Student: What surface does this minibinder cover? The target is a DUF327 domain-containing protein from unclassified Bacillota, possibly a single domain of it.

The target sequence is MSMKVGRRRAEPGTVTTGRGTAWRGQARSTAFQDELRVRQAELQAETERTIADVDAAAARLRAELSLEALREYKEAIRQAVSAALARMYAVQAETGFGRGGRRRLLFVVRTIDAKLEEMTRMLLARERDNLALVARLDEIRGLLLDLYQ

The starting binder is DLLKKAEKLFKLLSKIDDKYERVEEIIKKNPDLSKEEKKELRKIAKKLDKKEEKVFKALIKVFKKIEEEE

In silico complex, binder last:
């Protein structure tokens, strides 16, 4: 009878019951904090790229003041909104959203849509109010950043 | 069409939120409601909240699919 008797492969899920209980307390371990830091950096980089695409389309719209530039800007906005909402799929699965959070998100998206409609009306009416256009672009940018927080 | 589905889900979500807010407003503005009447209205609000969450889950799943298709 050597110490090799009973060499069964240990199953990881049965190692410690105390480890299962301590997991709630260990959610703040150093390894967990490092993983959060990496994920946050990845999300920040994705956000920066998405906002840069919106900024480029906004700059083109300001320079051209055309319905085609507006259409491209709207598509950049749609893609940014879509990316933000797609990220929330994982958040909902992990923690859920309370009603207040769902309502805030609904308000932000509807407000962006309303401002895009206003810009469309301004360009169709051939309004030359560049300050009003810039204000709408700034407002939408701020609303997008709210989605990404 | 995923974009049309997203639009329909946003409209449905808005309708559910409006109904929830109306129920809460009835409770707030009618202090003479009985304990039983308030309990029944809170049951309705709870059902609306659950339905809102289901619709919200469907909505973000649609946007996840849109992201997967470009």
């Amino acid at each position: 009878m050597s110490m090799k008797v009973g060499r069964r492969r240990a199953e990881p899920g049965t190692v410690t019951t105390g480890r299962g209980t301590a997991w709630r307390g260990q959610a703040r371990s150093t390894a967990f904090q490092d993983e959060l830091r990496v994920r946050q950096a990845e999300l920040q980089a994705e956000t920066e790229r998405t906002i840069a695409d919106v900024d480029a389309a906004a700059a083109r719209l300001r320079a051209e003041l055309s319905l085609e530039a507006l259409r491209e800007y709207k598509e950049a906005i749609r893609q940014a909104v879509s990316a933000a909402l797609a990220r929330m799929y994982a958040v909902q699965a992990e923690t859920g959203f309370g009603r207040g959070g769902r309502r805030r998100l609904l308000f932000v998206v509807r407000t962006i849509d309303a401002k895009l409609e206003e810009m469309t009306r301004m360009l169709l009416a051939r309004e030359r109010d560049n300050l009003a256009l810039v204000a709408r672009l700034d407002e939408i940018r701020g609303l997008l950043l709210d989605l990404y927080q | 069409d995923l974009l049309k589905k997203a639009e329909k889900l946003f409209k449905l979500l808005s309708k559910i939120d409006d109904k929830y807010e109306r129920v809460e407003e009835i409770i707030k503005k009618n202090p003479d409601l009985s304990k039983e009447e308030k309990k029944e209205l809170r049951k309705i609000a709870k059902k609306l909240d659950k339905k809102e969450e289901k619709v919200f889950k469907a909505l973000i799943k649609v946007f996840k699919k849109i992201e997967e298709e470009e």

Tutor: The binder lays two helices across a mostly helical surface, where nonpolar target residues such as L85, Y89, L105 and L106 lie beside the arginines R99, R102 and R103. All structures and binding effects here come from computation, with no measurement behind them.

Student: Is the binder's D49->L variant predicted to bind more strongly?

Tutor: No, it appears to bind far more weakly. D49, in the second helix, forms a salt bridge with target R102, and with leucine there is no reliable pose. Losing that charge pairing is the likely cause. The starting design remains the reference, our best so far.

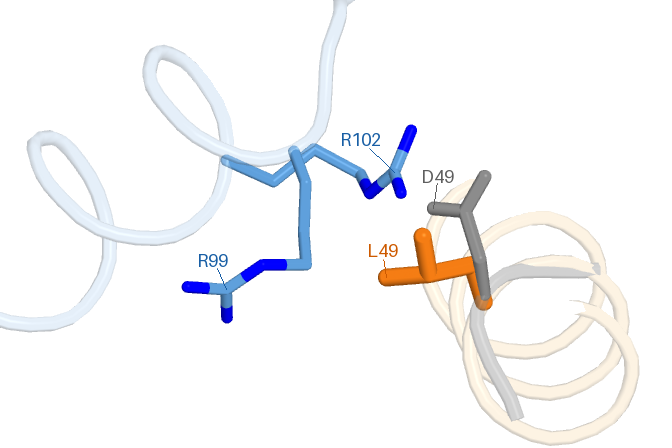
D49->L overlaid on the earlier pose near target R99 and R102, with the old side chain gray, the new one orange and target residues blue. Only one of the repeated predictions is pictured each time, with dashes for its possible hydrogen bonds; the text follows the consensus of the predictions, so the two can differ.

Student: Would K64->Y with I66->V leave binding unaffected?

Tutor: No, predicted binding drops. K64 rests against target Y89, whereas tyrosine finds no lasting contact, and valine loses I66's faint touch on target R78 and S82. Binder K57 and I60 also lose target Q92, suggesting that the second helix sits less snugly. Neither mutation is kept.

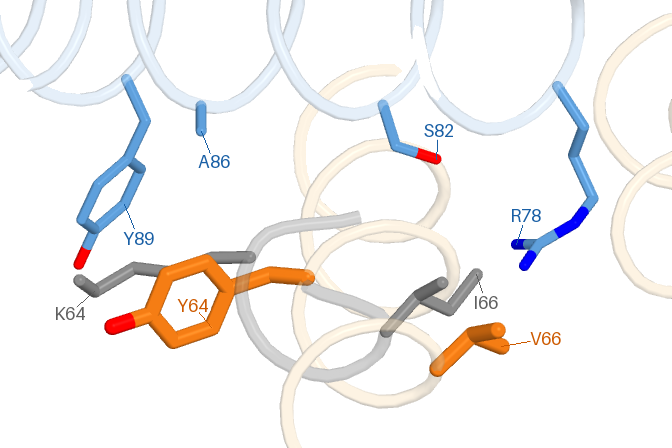
K64->Y and I66->V with target R78, S82, A86 and Y89.

Student: Would I60->L with E70->Q count as affinity maturation?

Tutor: Yes, predicted affinity improves, and this becomes the reference. Leucine keeps isoleucine's contacts with target M88, Y89 and Q92 and adds L85, perhaps because it branches farther from the backbone. At the binder's tip, E70 only grazes target R78 and glutamine has no steady partner. Better packing at 60 is plausible, though the mutations are not separated.

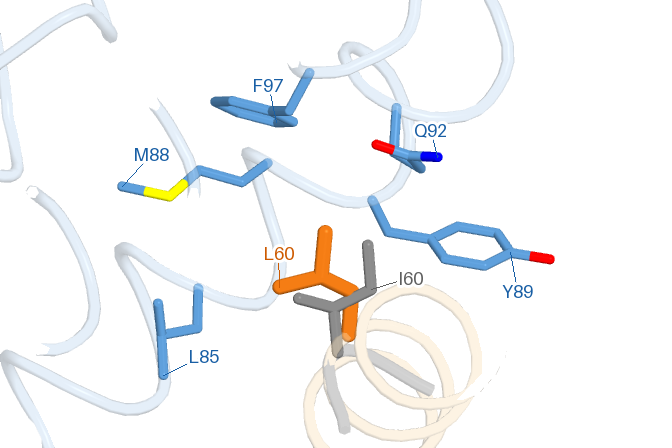
I60->L among target L85, M88, Y89, Q92 and F97.

Student: Is complex formation favoured or disfavoured by L60->V with K64->E?

Tutor: Strongly disfavoured in the prediction, so both are dropped. L60 and K64 both lean on target Y89, and no dependable pose survives their replacement. Valine may be too short to fill leucine's place, but the charge reversal could also contribute.

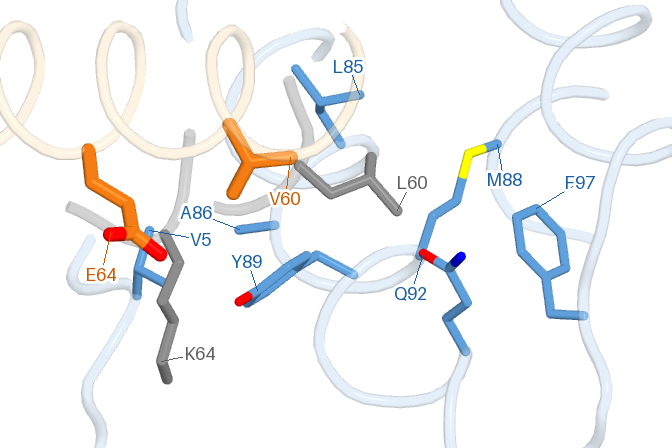
L60->V and K64->E near target L85, M88, Y89 and Q92.

Student: Is the F10->M, F56->D variant predicted to bind more strongly?

Tutor: No, it appears far weaker, with no credible pose, and is discarded. F10, in the first helix, covers target L85, L106 and V109, while F56 sits among target Q92, F97, R102 and L105. Burying aspartate in place of a ring is probably costly, although methionine's share is unknown.

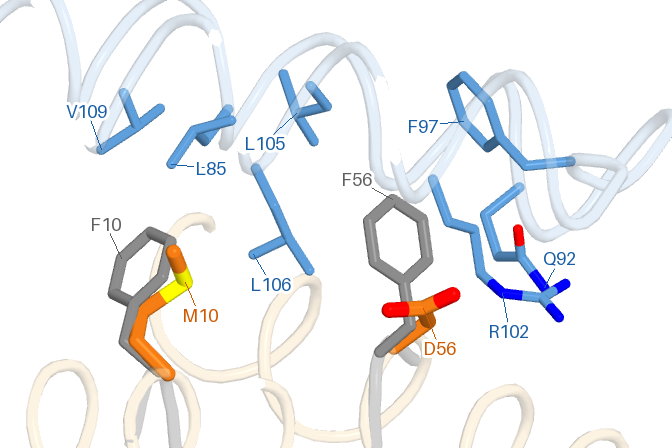
F10->M and F56->D overlaid on the earlier pose, near target F97, R102, L105, L106 and V109.

Student: Would D17->P with F63->W leave binding unaffected?

Tutor: No, predicted binding falls steeply and the pose becomes uncertain, so the reference stands. D17 forms salt bridges with target R99 and R103; proline removes the charge and may distort the first helix. F63 fits against target S82, L85 and A86, where tryptophan could be too bulky.

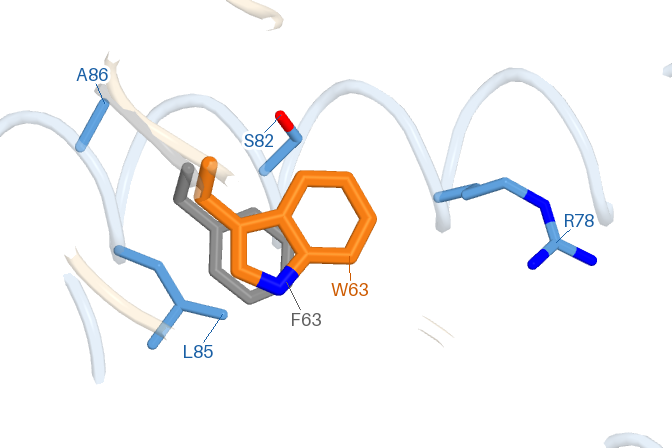
F63->W beside target R78, S82, L85 and A86.

Student: Does L3->I with K64->N mature affinity?

Tutor: No, predicted affinity stays about flat, and neither is adopted. L3 lies against target R78, which isoleucine only brushes, while asparagine preserves lysine's contact with target Y89. A positive charge at 64 therefore seems dispensable.

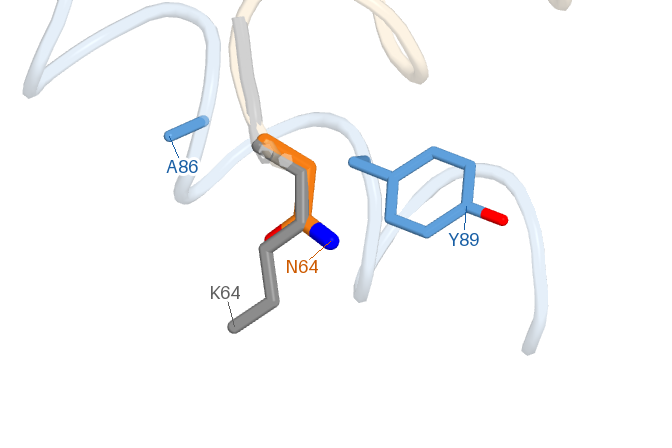
K64->N beside target A86 and Y89.

Student: Do K64->L and I66->N favour or disfavour the complex?

Tutor: They are predicted to disfavour it heavily, leaving no trustworthy pose, and are set aside. K64 contacts target Y89, and I66 hardly reaches target S82. These modest contacts do not explain so large a loss.

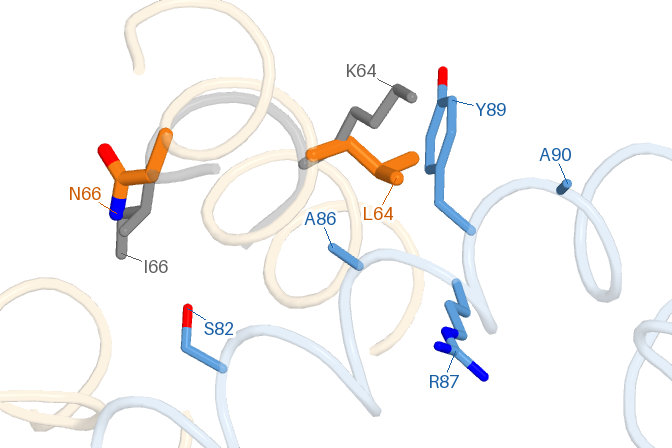
K64->L and I66->N overlaid on the earlier pose, near target S82, A86 and Y89.

Student: Is the S14->V, E52->Q variant predicted to bind more strongly?

Tutor: Yes, it appears stronger and becomes the reference. S14 scarcely meets target R110, but valine packs against it, and binder F10 gains R110 while giving up target L85. Glutamine trades E52's salt bridges with target R99 and R102 for a hydrogen bond to R102. Arginine's carbon stem offers nonpolar surface, which may suit valine, but either mutation could carry the gain.

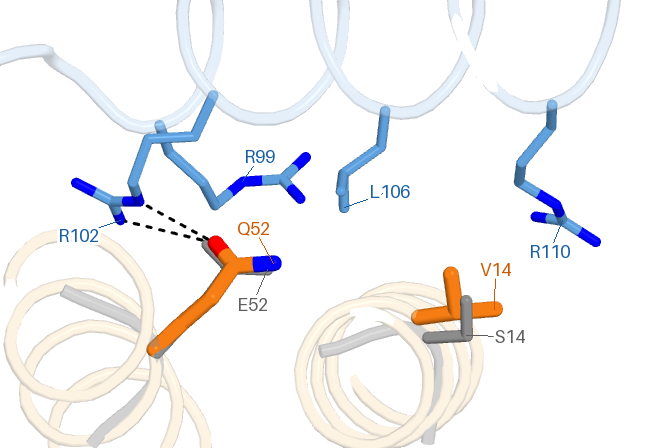
S14->V and E52->Q with target R99, R102, L106 and R110.

Student: Is it true that E53->R with F63->L would leave binding unaffected?

Tutor: No, predicted binding drops sharply, and both are rejected. E53 only skims target Q92, F97 and R102, while arginine puts a positive charge close to R102. Leucine retains target L85 but loses phenylalanine's S82 and A86. Binder F56, K57 and L60 all lose target Q92, although D17 gains target L106. Repulsion and thinner packing probably combine.

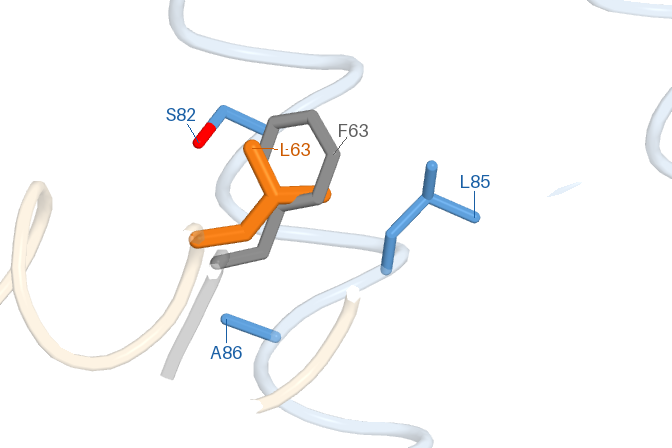
F63->L beside target S82, L85 and A86.

Student: Would L13->A with E53->N be an affinity-maturing change?

Tutor: Yes, modelled affinity rises, making this the reference. Alanine still touches target L106, as leucine does. Asparagine turns E53's glancing contacts into packing and a hydrogen bond with target R102, though binder F56 loses target Q92. The short amide seems well placed, but alanine may help too.

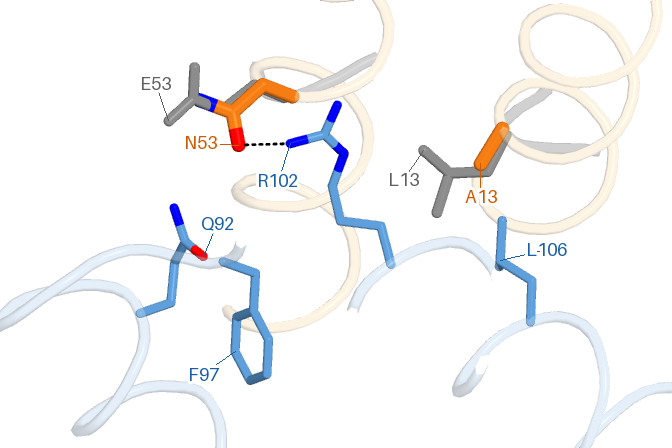
L13->A and E53->N with target Q92, F97, R102 and L106.

Student: Is complex formation favoured by F10->Y with D49->G?

Tutor: It is predicted to be greatly disfavoured, with no settled pose, so neither stays. F10 lies on target L106, V109 and R110, where a hydroxyl might be awkward. Glycine removes D49's salt bridge to target R102 and may loosen the helix. Since replacing D49 alone is already damaging, tyrosine need not be responsible.

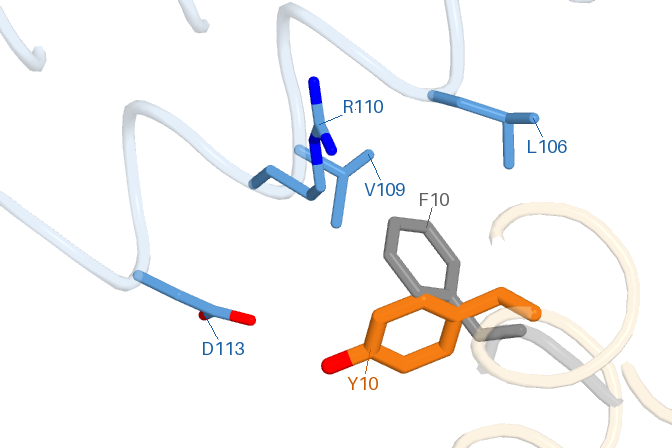
F10->Y overlaid on the earlier pose, near target L106, V109, R110 and D113.

Student: Is the N53->W, E67->K variant predicted to bind more strongly?

Tutor: No, it appears much weaker and is not kept. Tryptophan packs against target F97 and R102 but loses asparagine's hydrogen bond. E67 hydrogen-bonds to target S82 and touches A83 and A86, whereas lysine pairs with target E46. That new partner suggests a shifted binder.

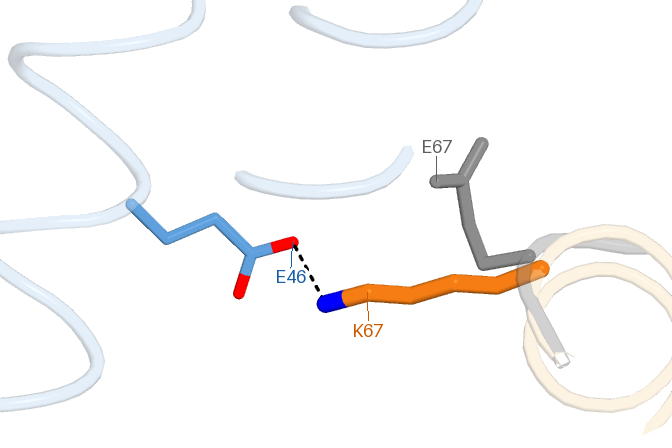
E67->K with target E46, the old binder overlaid on the new pose.

Student: Would L59->W leave binding unaffected?

Tutor: No, predicted binding rises, and this is the new reference. L59, in the second helix, has no stable target contact, but tryptophan reaches target L85, L105, L106 and V109. Binder F56 gains target L106, and Y20 gains a hydrogen bond to target R99, while D17 loses its R99 salt bridge and E67 loses target S82. This lone mutation earns the credit, probably by filling a nonpolar gap.

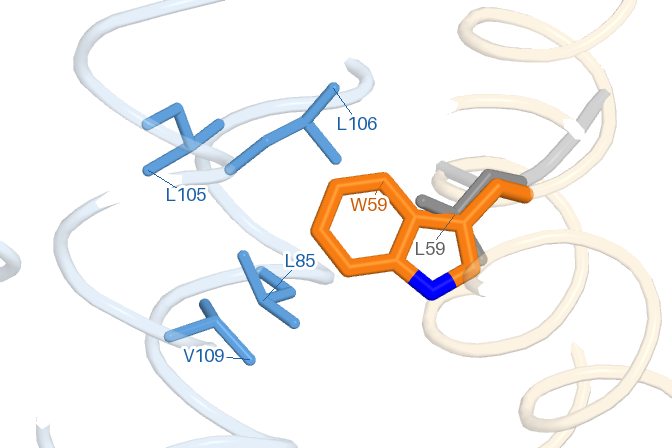
L59->W against target L85, L105, L106 and V109.

Student: Would D49->F with L60->D mature affinity?

Tutor: No, predicted affinity erodes badly, no convincing pose remains, and the reference holds. Phenylalanine cannot replace D49's salt bridge with target R102, and aspartate brings charge to where L60 meets target L85, M88 and Y89. Each side chain seems mismatched to its surroundings.

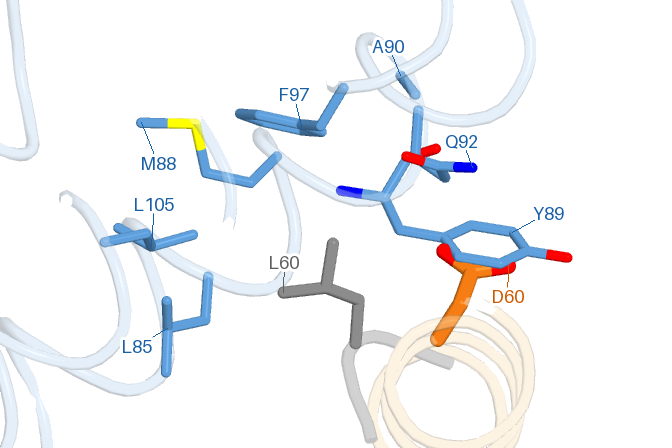
L60->D overlaid on the earlier pose, near target L85, M88 and Y89.

Student: Is the complex favoured or disfavoured by F56->Y with L60->K?

Tutor: Strongly disfavoured in the model, without a reliable pose, so both are dropped. F56 nestles among target F97, R102, L105 and L106, and L60 against target L85, M88 and Y89. Burying either a hydroxyl or a lysine charge there could be costly.

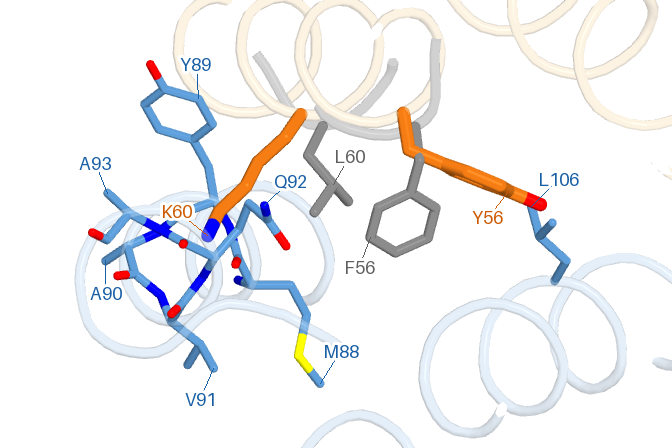
F56->Y and L60->K overlaid on the earlier pose, near target M88, Y89, Q92 and L106.

Student: Is the Q52->E, W59->L variant predicted to bind more strongly?

Tutor: No, it appears weaker, so Q52 and W59 stay. Glutamate swaps the hydrogen bond to target R102 for salt bridges with R99 and R102, and binder D17 and D18 gain bridges to target R99 and R110, respectively. But leucine loses all of tryptophan's packing, Y20 loses its hydrogen bond to R99, and F56 loses target L106. Extra charge pairs apparently cannot make up for that.

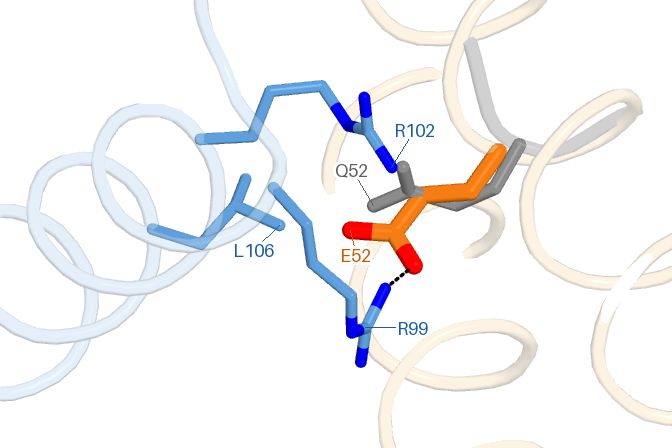
Q52->E with target R99, R102 and L106.

Student: Would Q52->L with L60->R leave binding unaffected?

Tutor: No, predicted binding falls a long way, the pose is unresolved, and neither is kept. Leucine cannot make Q52's hydrogen bond to target R102, and arginine puts a long, charged side chain in L60's place against target L85, M88 and Y89. Either could account for the loss.

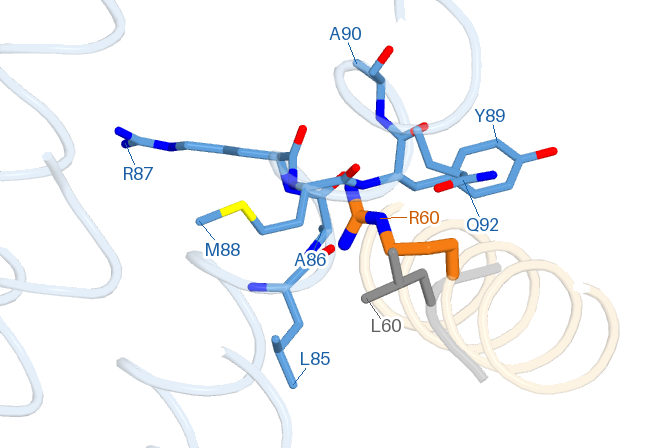
L60->R overlaid on the earlier pose, near target L85, M88, Y89 and Q92.

Student: Which design comes out best overall?

Tutor: The one carrying L13->A, S14->V, E52->Q, E53->N, L59->W, I60->L and E70->Q. It has a confidently modelled interface and is predicted to bind far better than the start.

Its sequence is DLLKKAEKLFKLAVKIDDKYERVEEIIKKNPDLSKEEKKELRKIAKKLDKKQNKVFKAWLKVFKKIEEEQ

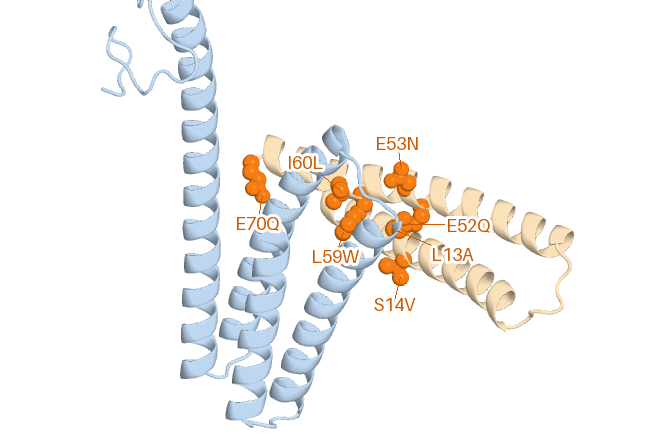
The final complex, with the target pale blue, the binder pale orange and side chains that differ from the start as orange spheres.

Student: So what does this target want from a binder?

Tutor: The predictions favour a well-filled nonpolar centre. Binder W59 spans target L85, L105, L106 and V109, flanked by phenylalanines at 10, 56 and 63 and leucine at 60, while V14 covers the target's R110.

Beside that centre, they favour acids and amides facing the target's arginines: binder D49, Q52 and N53 around R102, D17 and E21 at R103, and E21 and Y20 at R99. More salt bridges are not automatically better. Binder position 13 can be small, and 64 tolerates lysine or asparagine.

They argue against removing the acid at binder position 49, putting charge at 56 or 60, shortening 60, resizing 63, placing a positive charge near target R102, or introducing proline into the first helix. Only D49 and W59 rest on single mutations; the other preferences are inferred from pairs and modelled contacts.